# Side-chain preferences of a nanobody designed against nicotine blue oxidoreductase

One helical arginine stood out at the site on nicotine blue oxidoreductase (nboR) from Paenarthrobacter nicotinovorans: framework, CDR1 and CDR3 residues of a 122-residue nanobody converged on it. All structures and binding effects described here were computed, not measured.

Target sequence: MGDTDLPCVTGVLLAAGAGKRLGRGPKALLPYRGRTLVEDAAETMLVGGCHEVVIVLGANAQAVCARANLEPYRIVVNHDWSSGMGSSYLAGDAAAHTKNHILVALVDQPGLSVTTVGRLLVSHRPGRISSAAYSSLDSPRVLRRGHPMVIDAGLRPAVASTVSGDAGARVFLRQKPWLVDLIDCSDESTGEDVDTVEQMYRLL

Starting nanobody: EVQLLESGGGEVQPGGSLRLSCAASGFTFSSYAISWYRQAPGKQREWVSYISSGGSTFYAESVKGRFTISRDNAKNTLYLQMSSLRAEDTAVYYCAREDVYKQWFTDYRDIWGQGTLVTVKP

Here is the predicted structure of the unmutated complex.
């Protein structure tokens, strides 16, 4: 049995937000596919091919840990969550082994599938970013970058250097768009998230 | 009502300078990252610069070293100081509020201004 064809990847699940705009408690604990959103996403990342999953918690860390079964995963609590999602990204990145790629997913984007995770990992090319991408009914021929996203181990320091407060990785992606491969995942989900009461239907 | 209103555009000779302003109302300006974008005739809208809620700044490679983004949270105003202007900088310039809760890896746009025209004479 030789080496696997899949890259060595740490899944990084960003789940630190307070969920204030939704008003229904922490999004990580919303019911989805027979479990909580956080359990569903983390298991999907692991089954999809991530070597391990790091879950970054913040505002509701104690409640999430008390009410979800997260034993298979590594937990990082970001005490600086209120400064924006950038600090949560950096906390997850720092927890991942320096030689691994990271696959970044957001807890508030339902519809992540094992197929999407596997597609990204198989499609990944060294020195690049592999982004799940989605089209919409309004622009069916135009793919928009979304999540999850694989960041090559070699690019992680450069991406981290552009992360500030609420920026996340978007500044790096805007400065170096030629490093991004868009991987069409529209057959698996819409790529939309749940932030408001009007969007709750996306969990059914 | 959330509004962004750009001003300060005009005609300028190559090598000249302009300062654009973006007046914000209807939201807590200091809590949001804001960007400048531009759109030249017949081209797609492109990102120019970003300033975080905490004041960190980033630039597209094409404008780095020539443009400076800043904000005045007391006046709810975003600025773009443009210098060493070139013909390829001719465009309508827009400010846009960033949606930091949904899509920080993507270019999802939340709220846009009307734009202000900058023309650099050939």
């Amino acid at each position: 049995m030789g080496d696997t064809d899949l890259p060595c990847v740490t899944g990084v699940l960003l789940a630190a937000g307070a969920g204030k705009r939704l008003g229904r408690g922490p999004k990580a604990l919303l019911p989805y596919r027979g479990r909580t959103l956080v359990e569903d996403a983390a298991e999907t990342m692991l089954v999809g091919g991530c070597h391990e999953v790091v879950i970054v918690l913040g505002a509701n860390a104690q409640a999430v840990c008390a009410r979800a079964n997260l034993e298979p995963y590594r937990i990082v609590v970001n005490h600086d969550w209120s400064s924006g999602m950038g600090s949560s990204y950096l906390a997850g990145d720092a927890a991942a082994h320096t030689k691994n790629h990271i696959l970044v997913a957001l807890v508030d984007q339902p519809g992540l599938s094992v197929t999407t995770v596997g597609r990204l990992l198989v499609s990944h090319r060294p020195g690049r970013i592999s982004s799940a991408a989605y089209s919409s009914l309004d622009s069916p021929r135009v793919l928009r970058r979304g999540h999850p996203m694989v960041i090559d181990a070699g690019l992680r320091p450069a991406v981290a250097s552009t992360v500030s407060g609420d920026a996340g990785a978007r500044v790096f992606l805007r400065q170096k768009p030629w490093l991004v491969d868009l991987i069409d995942c529209s057959d698996e989900s819409t790529g939309e998230d749940v932030d408001t009461v009007e969007q709750m239907y996306r969990l059914l | 009502e959330v509004q962004l209103l750009e001003s300060g555009g005009g005609e300028v000779q190559p090598g000249g300078s302009l300062r654009l302003s973006c007046a914000a109302s209807g939201f807590t300006f200091s809590s949001y990252a804001i960007s400048w974008y531009r759109q030249a005739p017949g081209k797609q809208r492109e990102w120019v610069s970003y300033i975080s809620s905490g004041g960190s700044t980033f630039y597209a490679e094409s404008v780095k070293g020539r443009f400076t983004i800043s904000r005045d949270n007391a006046k709810n105003t975003l600025y773009l100081q443009m210098s060493s202007l070139r013909a390829e900088d001719t465009a309508v310039y827009y400010c846009a509020r960033e949606d930091v809760y949904k899509q920080w890896f993507t270019d999802y746009r939340d709220i846009w201004g009307q734009g202000t025209l900058v023309t650099v004479k050939p």

Residues were numbered sequentially along each chain, without an antibody scheme. The arginine, target Arg174, formed hydrogen bonds with binder Ser35 and Tyr37 and salt bridges with binder Glu98 and Asp107. CDR2 lay along target Asp166, Ala167 and Val171, while CDR3 residues Trp104 and Phe105 met a largely hydrophobic surface. Each round mutated the baseline, the best design up to that point.

## The CDR3 loop and the edge of CDR2

In round 1, Asp99Tyr/Gln103Trp was checked in silico and looked like a downgrade. Both original residues had grazed target Arg170, and Asp99 also target Arg21. The variant could not be placed reliably, so contacts did not explain the loss. Added bulk or the removal of an acid near arginines may have contributed.

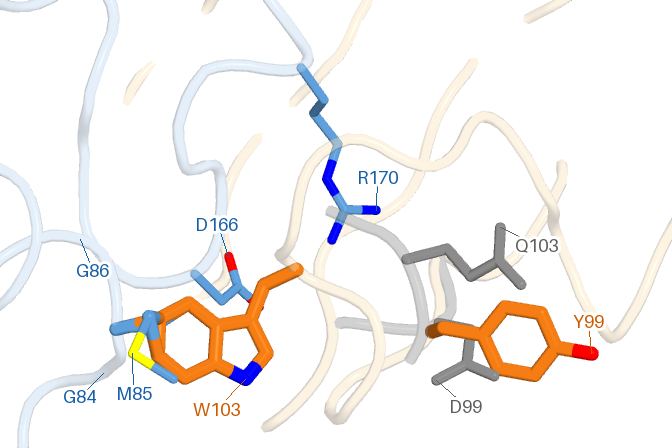
Asp99Tyr/Gln103Trp with target Gly84, Met85, Gly86, Asp166 and Arg170, the old binder overlaid on the new pose (old side chains gray, new ones orange, target residues blue). Throughout, dashed lines are the polar contacts of just the one model drawn; only those that persist from model to model count as bonds in the text.

In round 2, Tyr59Asp/Trp104Glu seemed to leave predicted affinity lower. The backbone of binder Tyr59 had hydrogen-bonded to target Gln175, and binder Trp104 had rested against target Leu14, Met85, Tyr89, Leu106, Gly168 and Ala169. No dependable pose emerged. A carboxylate would probably suit that nonpolar patch poorly, although neither mutation was tested alone.

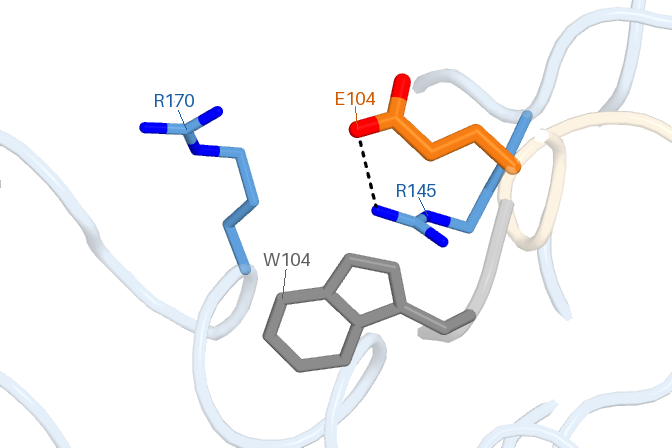
Trp104Glu with target Arg145 and Arg170, the old binder overlaid on the new pose.

Round 3's variant, Gln103Ala, gave roughly unchanged predicted affinity. Its pose was uncertain, but the result suggested that the glutamine's light contact with target Arg170 contributed little. The starting design remained the baseline.

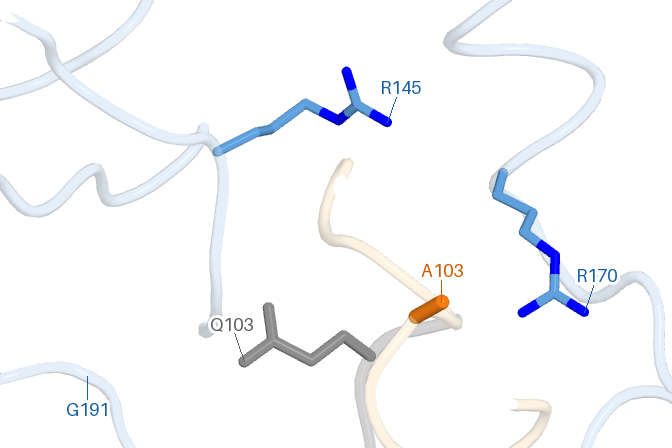
Gln103Ala with target Arg145, Arg170 and Gly191.

In round 4, Gln103Gly/Arg109Phe improved predicted binding and became the baseline. Binder Gly103 made a backbone hydrogen bond to target Arg170, and binder Phe109 brushed target Arg174, whereas Arg109 had had no stable partner. Binder Trp104 gained contact with target Gly86, while binder Tyr50 lost its hydrogen bond to target Asp166. Glycine may have eased a turn in CDR3, and removing a positive charge may have suited this arginine-rich surface; the contributions could not be separated.

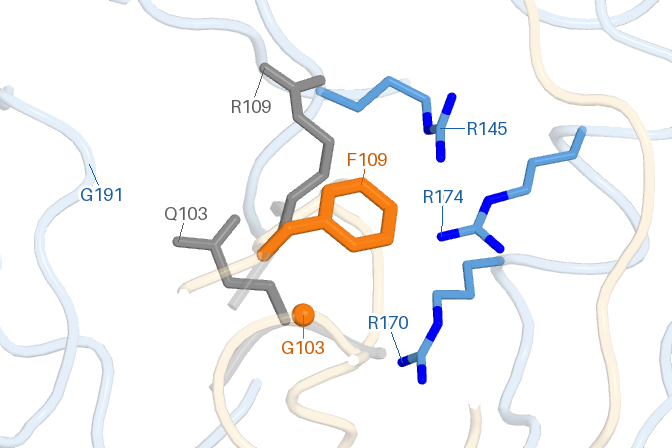
Gln103Gly/Arg109Phe with target Arg145, Arg170, Arg174 and Gly191.

## CDR2 position 58 and the flanks of CDR3

Introducing Phe58Val in round 5 lowered predicted affinity. The binder's phenyl ring had covered target Ala167 and Val171, whereas valine met target Val171 and Gln175. Despite some new contacts nearby, binder Tyr50 and Ser53 lost hydrogen bonds to target Asp166, as did binder Tyr59 to target Gln175. The smaller side chain may have seated CDR2 less well.

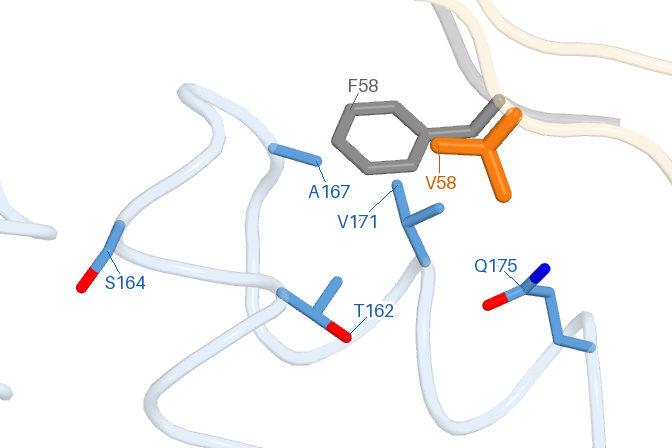
Phe58Val with target Ala167, Val171 and Gln175.

The Asp99Gly/Phe109Arg variant of round 6 was dropped, with far worse predicted binding. Binder Asp99 and Phe109 had only skimmed target Arg170 and Arg174, respectively, and the variant had no trustworthy pose. Those slight contacts did not account for so large a loss. Both mutations made CDR3 more positive, however, so repulsion from the target arginines was plausible.

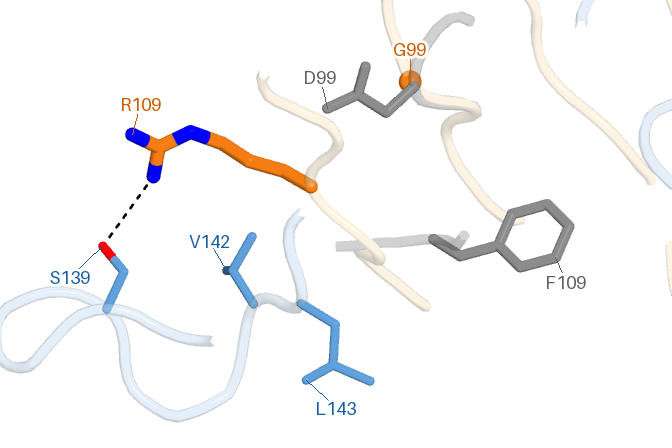
Asp99Gly/Phe109Arg with target Ser139, Val142 and Leu143, the old binder overlaid on the new pose.

Checked in silico in round 7, Phe58Leu looked like a large downgrade. It removed the ring lying against target Ala167 and Val171, and the complex could not be modelled confidently. Together with valine, leucine suggested that hydrophobicity alone was insufficient here, though why it fared so badly was unclear.

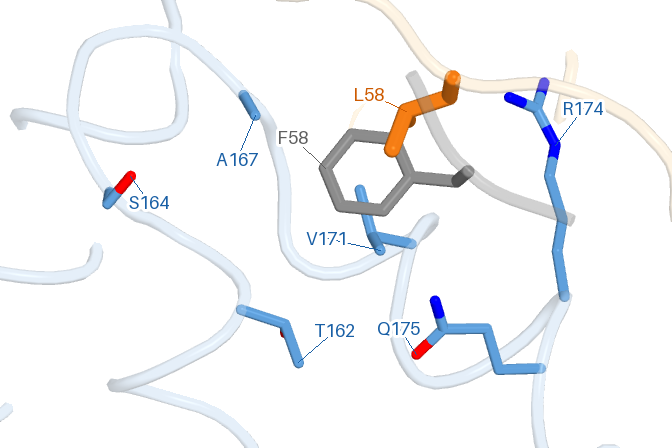
Phe58Leu with target Ala167, Val171, Arg174 and Gln175.

In round 8, Phe58Tyr appeared to leave predicted affinity higher and was carried forward. Tyrosine preserved the packing against target Ala167 and Val171, reached target Gln175 and hydrogen-bonded to the backbone of target Gly165, although binder Phe105 lost contact with target His147. The position seemed to favor a flat aromatic ring, with the hydroxyl serving the polar loop beside it.

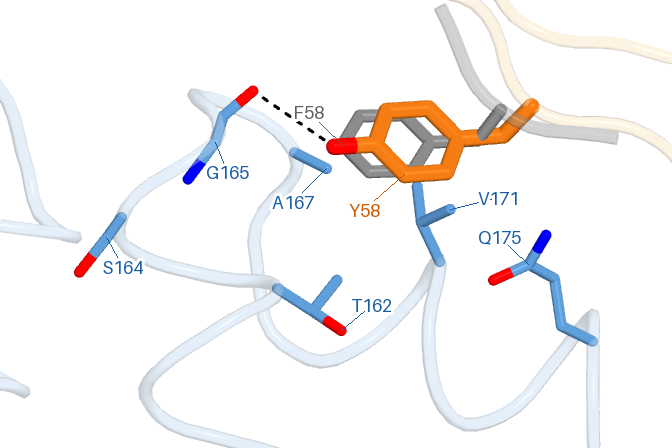
Phe58Tyr with target Gly165, Ala167, Val171 and Gln175.

## CDR3 position 100

Round 9's variant, Val100Tyr, showed a loss of predicted affinity. Valine had made only glancing contact with target Arg170. Tyrosine lay against target Gly84, Met85 and Asp166, hydrogen-bonded to the Met85 backbone and engaged Arg170 through its own backbone. Among other shifts, binder Tyr50, Tyr58 and Trp104 lost packing against target Val171, Ala167 and Gly86, respectively. The bulky ring may have won its contacts at its neighbors' expense.

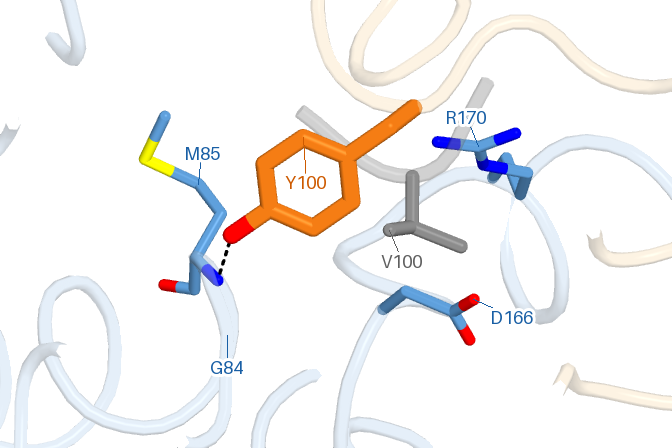
Val100Tyr with target Gly84, Met85, Asp166 and Arg170.

In round 10, Val100Ser had no appreciable effect on predicted binding, and the baseline stood. Backbone hydrogen bonds appeared from binder Ser100 to target Arg170 and from binder Phe105 to target Arg145, without evident net benefit. Valine's hydrophobic character seemed dispensable.

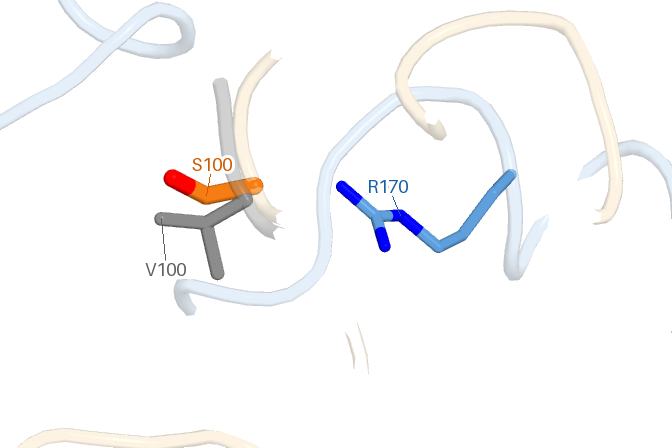
Val100Ser with target Arg170.

Introducing Val100Glu in round 11 raised predicted affinity greatly and set a new baseline. Binder Glu100 formed a backbone hydrogen bond to target Arg170, which also gained packing and a hydrogen bond from binder Tyr50. Binder Ser56 bonded to target Asp166, while binder Phe105 left target Ala169 and binder Asp107 lost its salt bridge to target Arg174. Because serine had made the same backbone bond without benefit, the gain plausibly reflected negative charge near Arg170, although no Glu100 salt bridge was modelled.

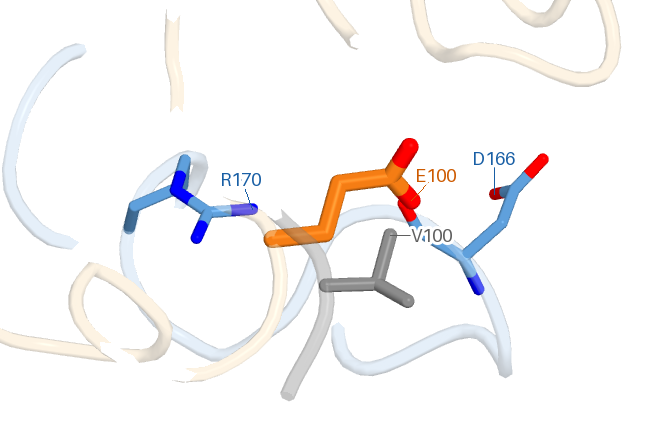
Val100Glu with target Asp166 and Arg170.

## The target loops bearing Arg145 and Asp166

The Asp107Gln variant of round 12 was set aside, being predicted to bind far worse. In CDR3, Asp107 had rested against target Arg144 and Arg145, holding the latter through a salt bridge and hydrogen bonds to its backbone. Glutamine scarcely reached Arg145. CDR2 gained some hydrogen bonds, but binder Ser35 and Tyr50 lost theirs to target Arg174 and Arg170, respectively, suggesting that the aspartate had helped to position the wider interface.

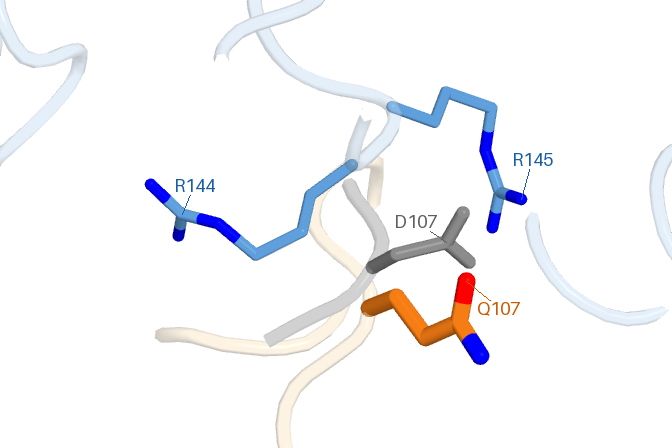
Asp107Gln with target Arg144 and Arg145.

In round 13, Asp107Glu was assessed in silico and looked like a step down, so aspartate stayed. Glutamate retained the salt bridge to target Arg145 but not the packing or backbone bonds. Binder Lys102 also lost its salt bridge to target Asp193, and binder Asp99 approached the like-charged target Asp195. Read alongside glutamine, this implied that both charge and short reach mattered.

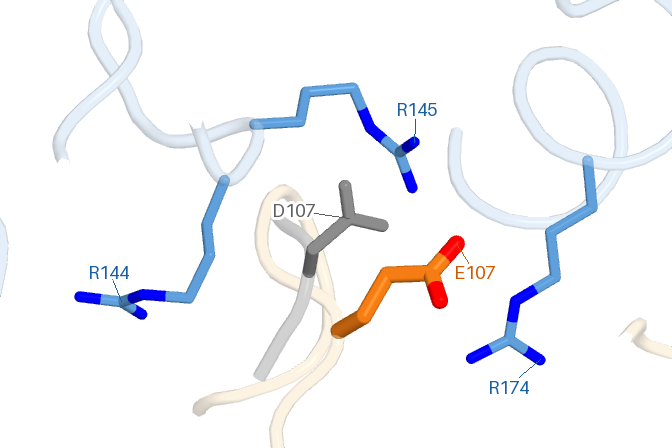
Asp107Glu with target Arg144, Arg145 and Arg174.

In round 14, Ser52Lys sharply weakened predicted binding and was not retained. In CDR2, Ser52 had hydrogen-bonded to target Asp166; lysine formed a salt bridge with that residue and bonded to its backbone. However, binder Ser56 and Tyr58 lost their bonds to the Asp166 side chain, Tyr58 shifting to the target backbone, and binder Ser35 released target Arg174. The long side chain probably disrupted a compact network worth more than the new ion pair.

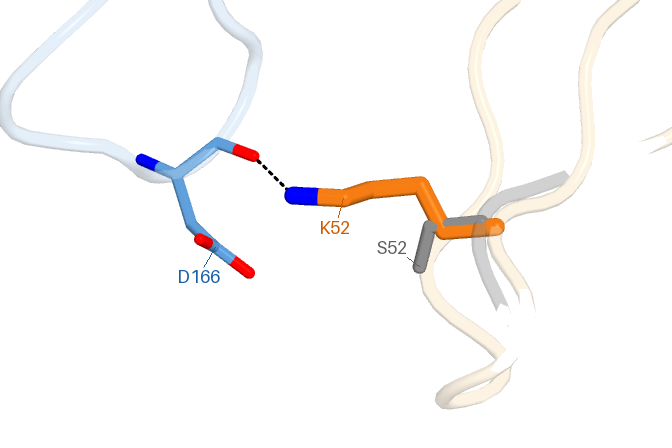
Ser52Lys with target Asp166.

## The interface as a whole

The best design carried Phe58Tyr/Val100Glu/Gln103Gly/Arg109Phe. Its predicted binding was far better than that of the start, and its interface was modelled with moderate confidence.

Final nanobody: EVQLLESGGGEVQPGGSLRLSCAASGFTFSSYAISWYRQAPGKQREWVSYISSGGSTYYAESVKGRFTISRDNAKNTLYLQMSSLRAEDTAVYYCAREDEYKGWFTDYFDIWGQGTLVTVKP

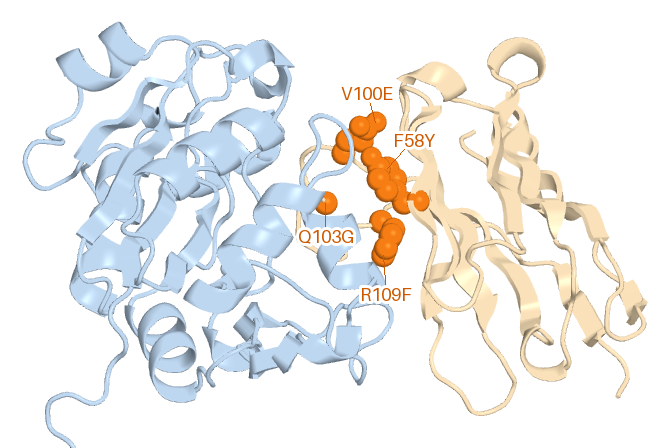
The whole final complex, with the target pale blue, the binder pale orange and the Phe58Tyr/Val100Glu/Gln103Gly/Arg109Phe changes as orange spheres.

The predictions favored an acidic CDR3 facing the target's arginines: binder Glu100 near target Arg170, a short Asp107 against target Arg145, and Glu98, with Ser35 and Tyr37, around target Arg174. Binder Gly103 and Phe109 were favored as a pair. The aromatic binder residues Trp104 and Phe105 covered the patch around target Met85, Tyr89, Leu106 and Met149, and binder Lys102 paired with target Asp193 and Asp195, although none of these three was varied alone. In CDR2, the models preferred an aromatic residue, ideally tyrosine, at position 58 and a small polar one at 52, both joining binder Ser56 around target Asp166.

The predictions argued against aliphatic residues at binder position 58, tyrosine at 100, lysine at 52 and longer side chains at 107, especially a neutral one. On the weaker evidence of paired mutations, they also discouraged removing Asp99 or placing an acid at 104. New contacts were a poor guide when they displaced established ones.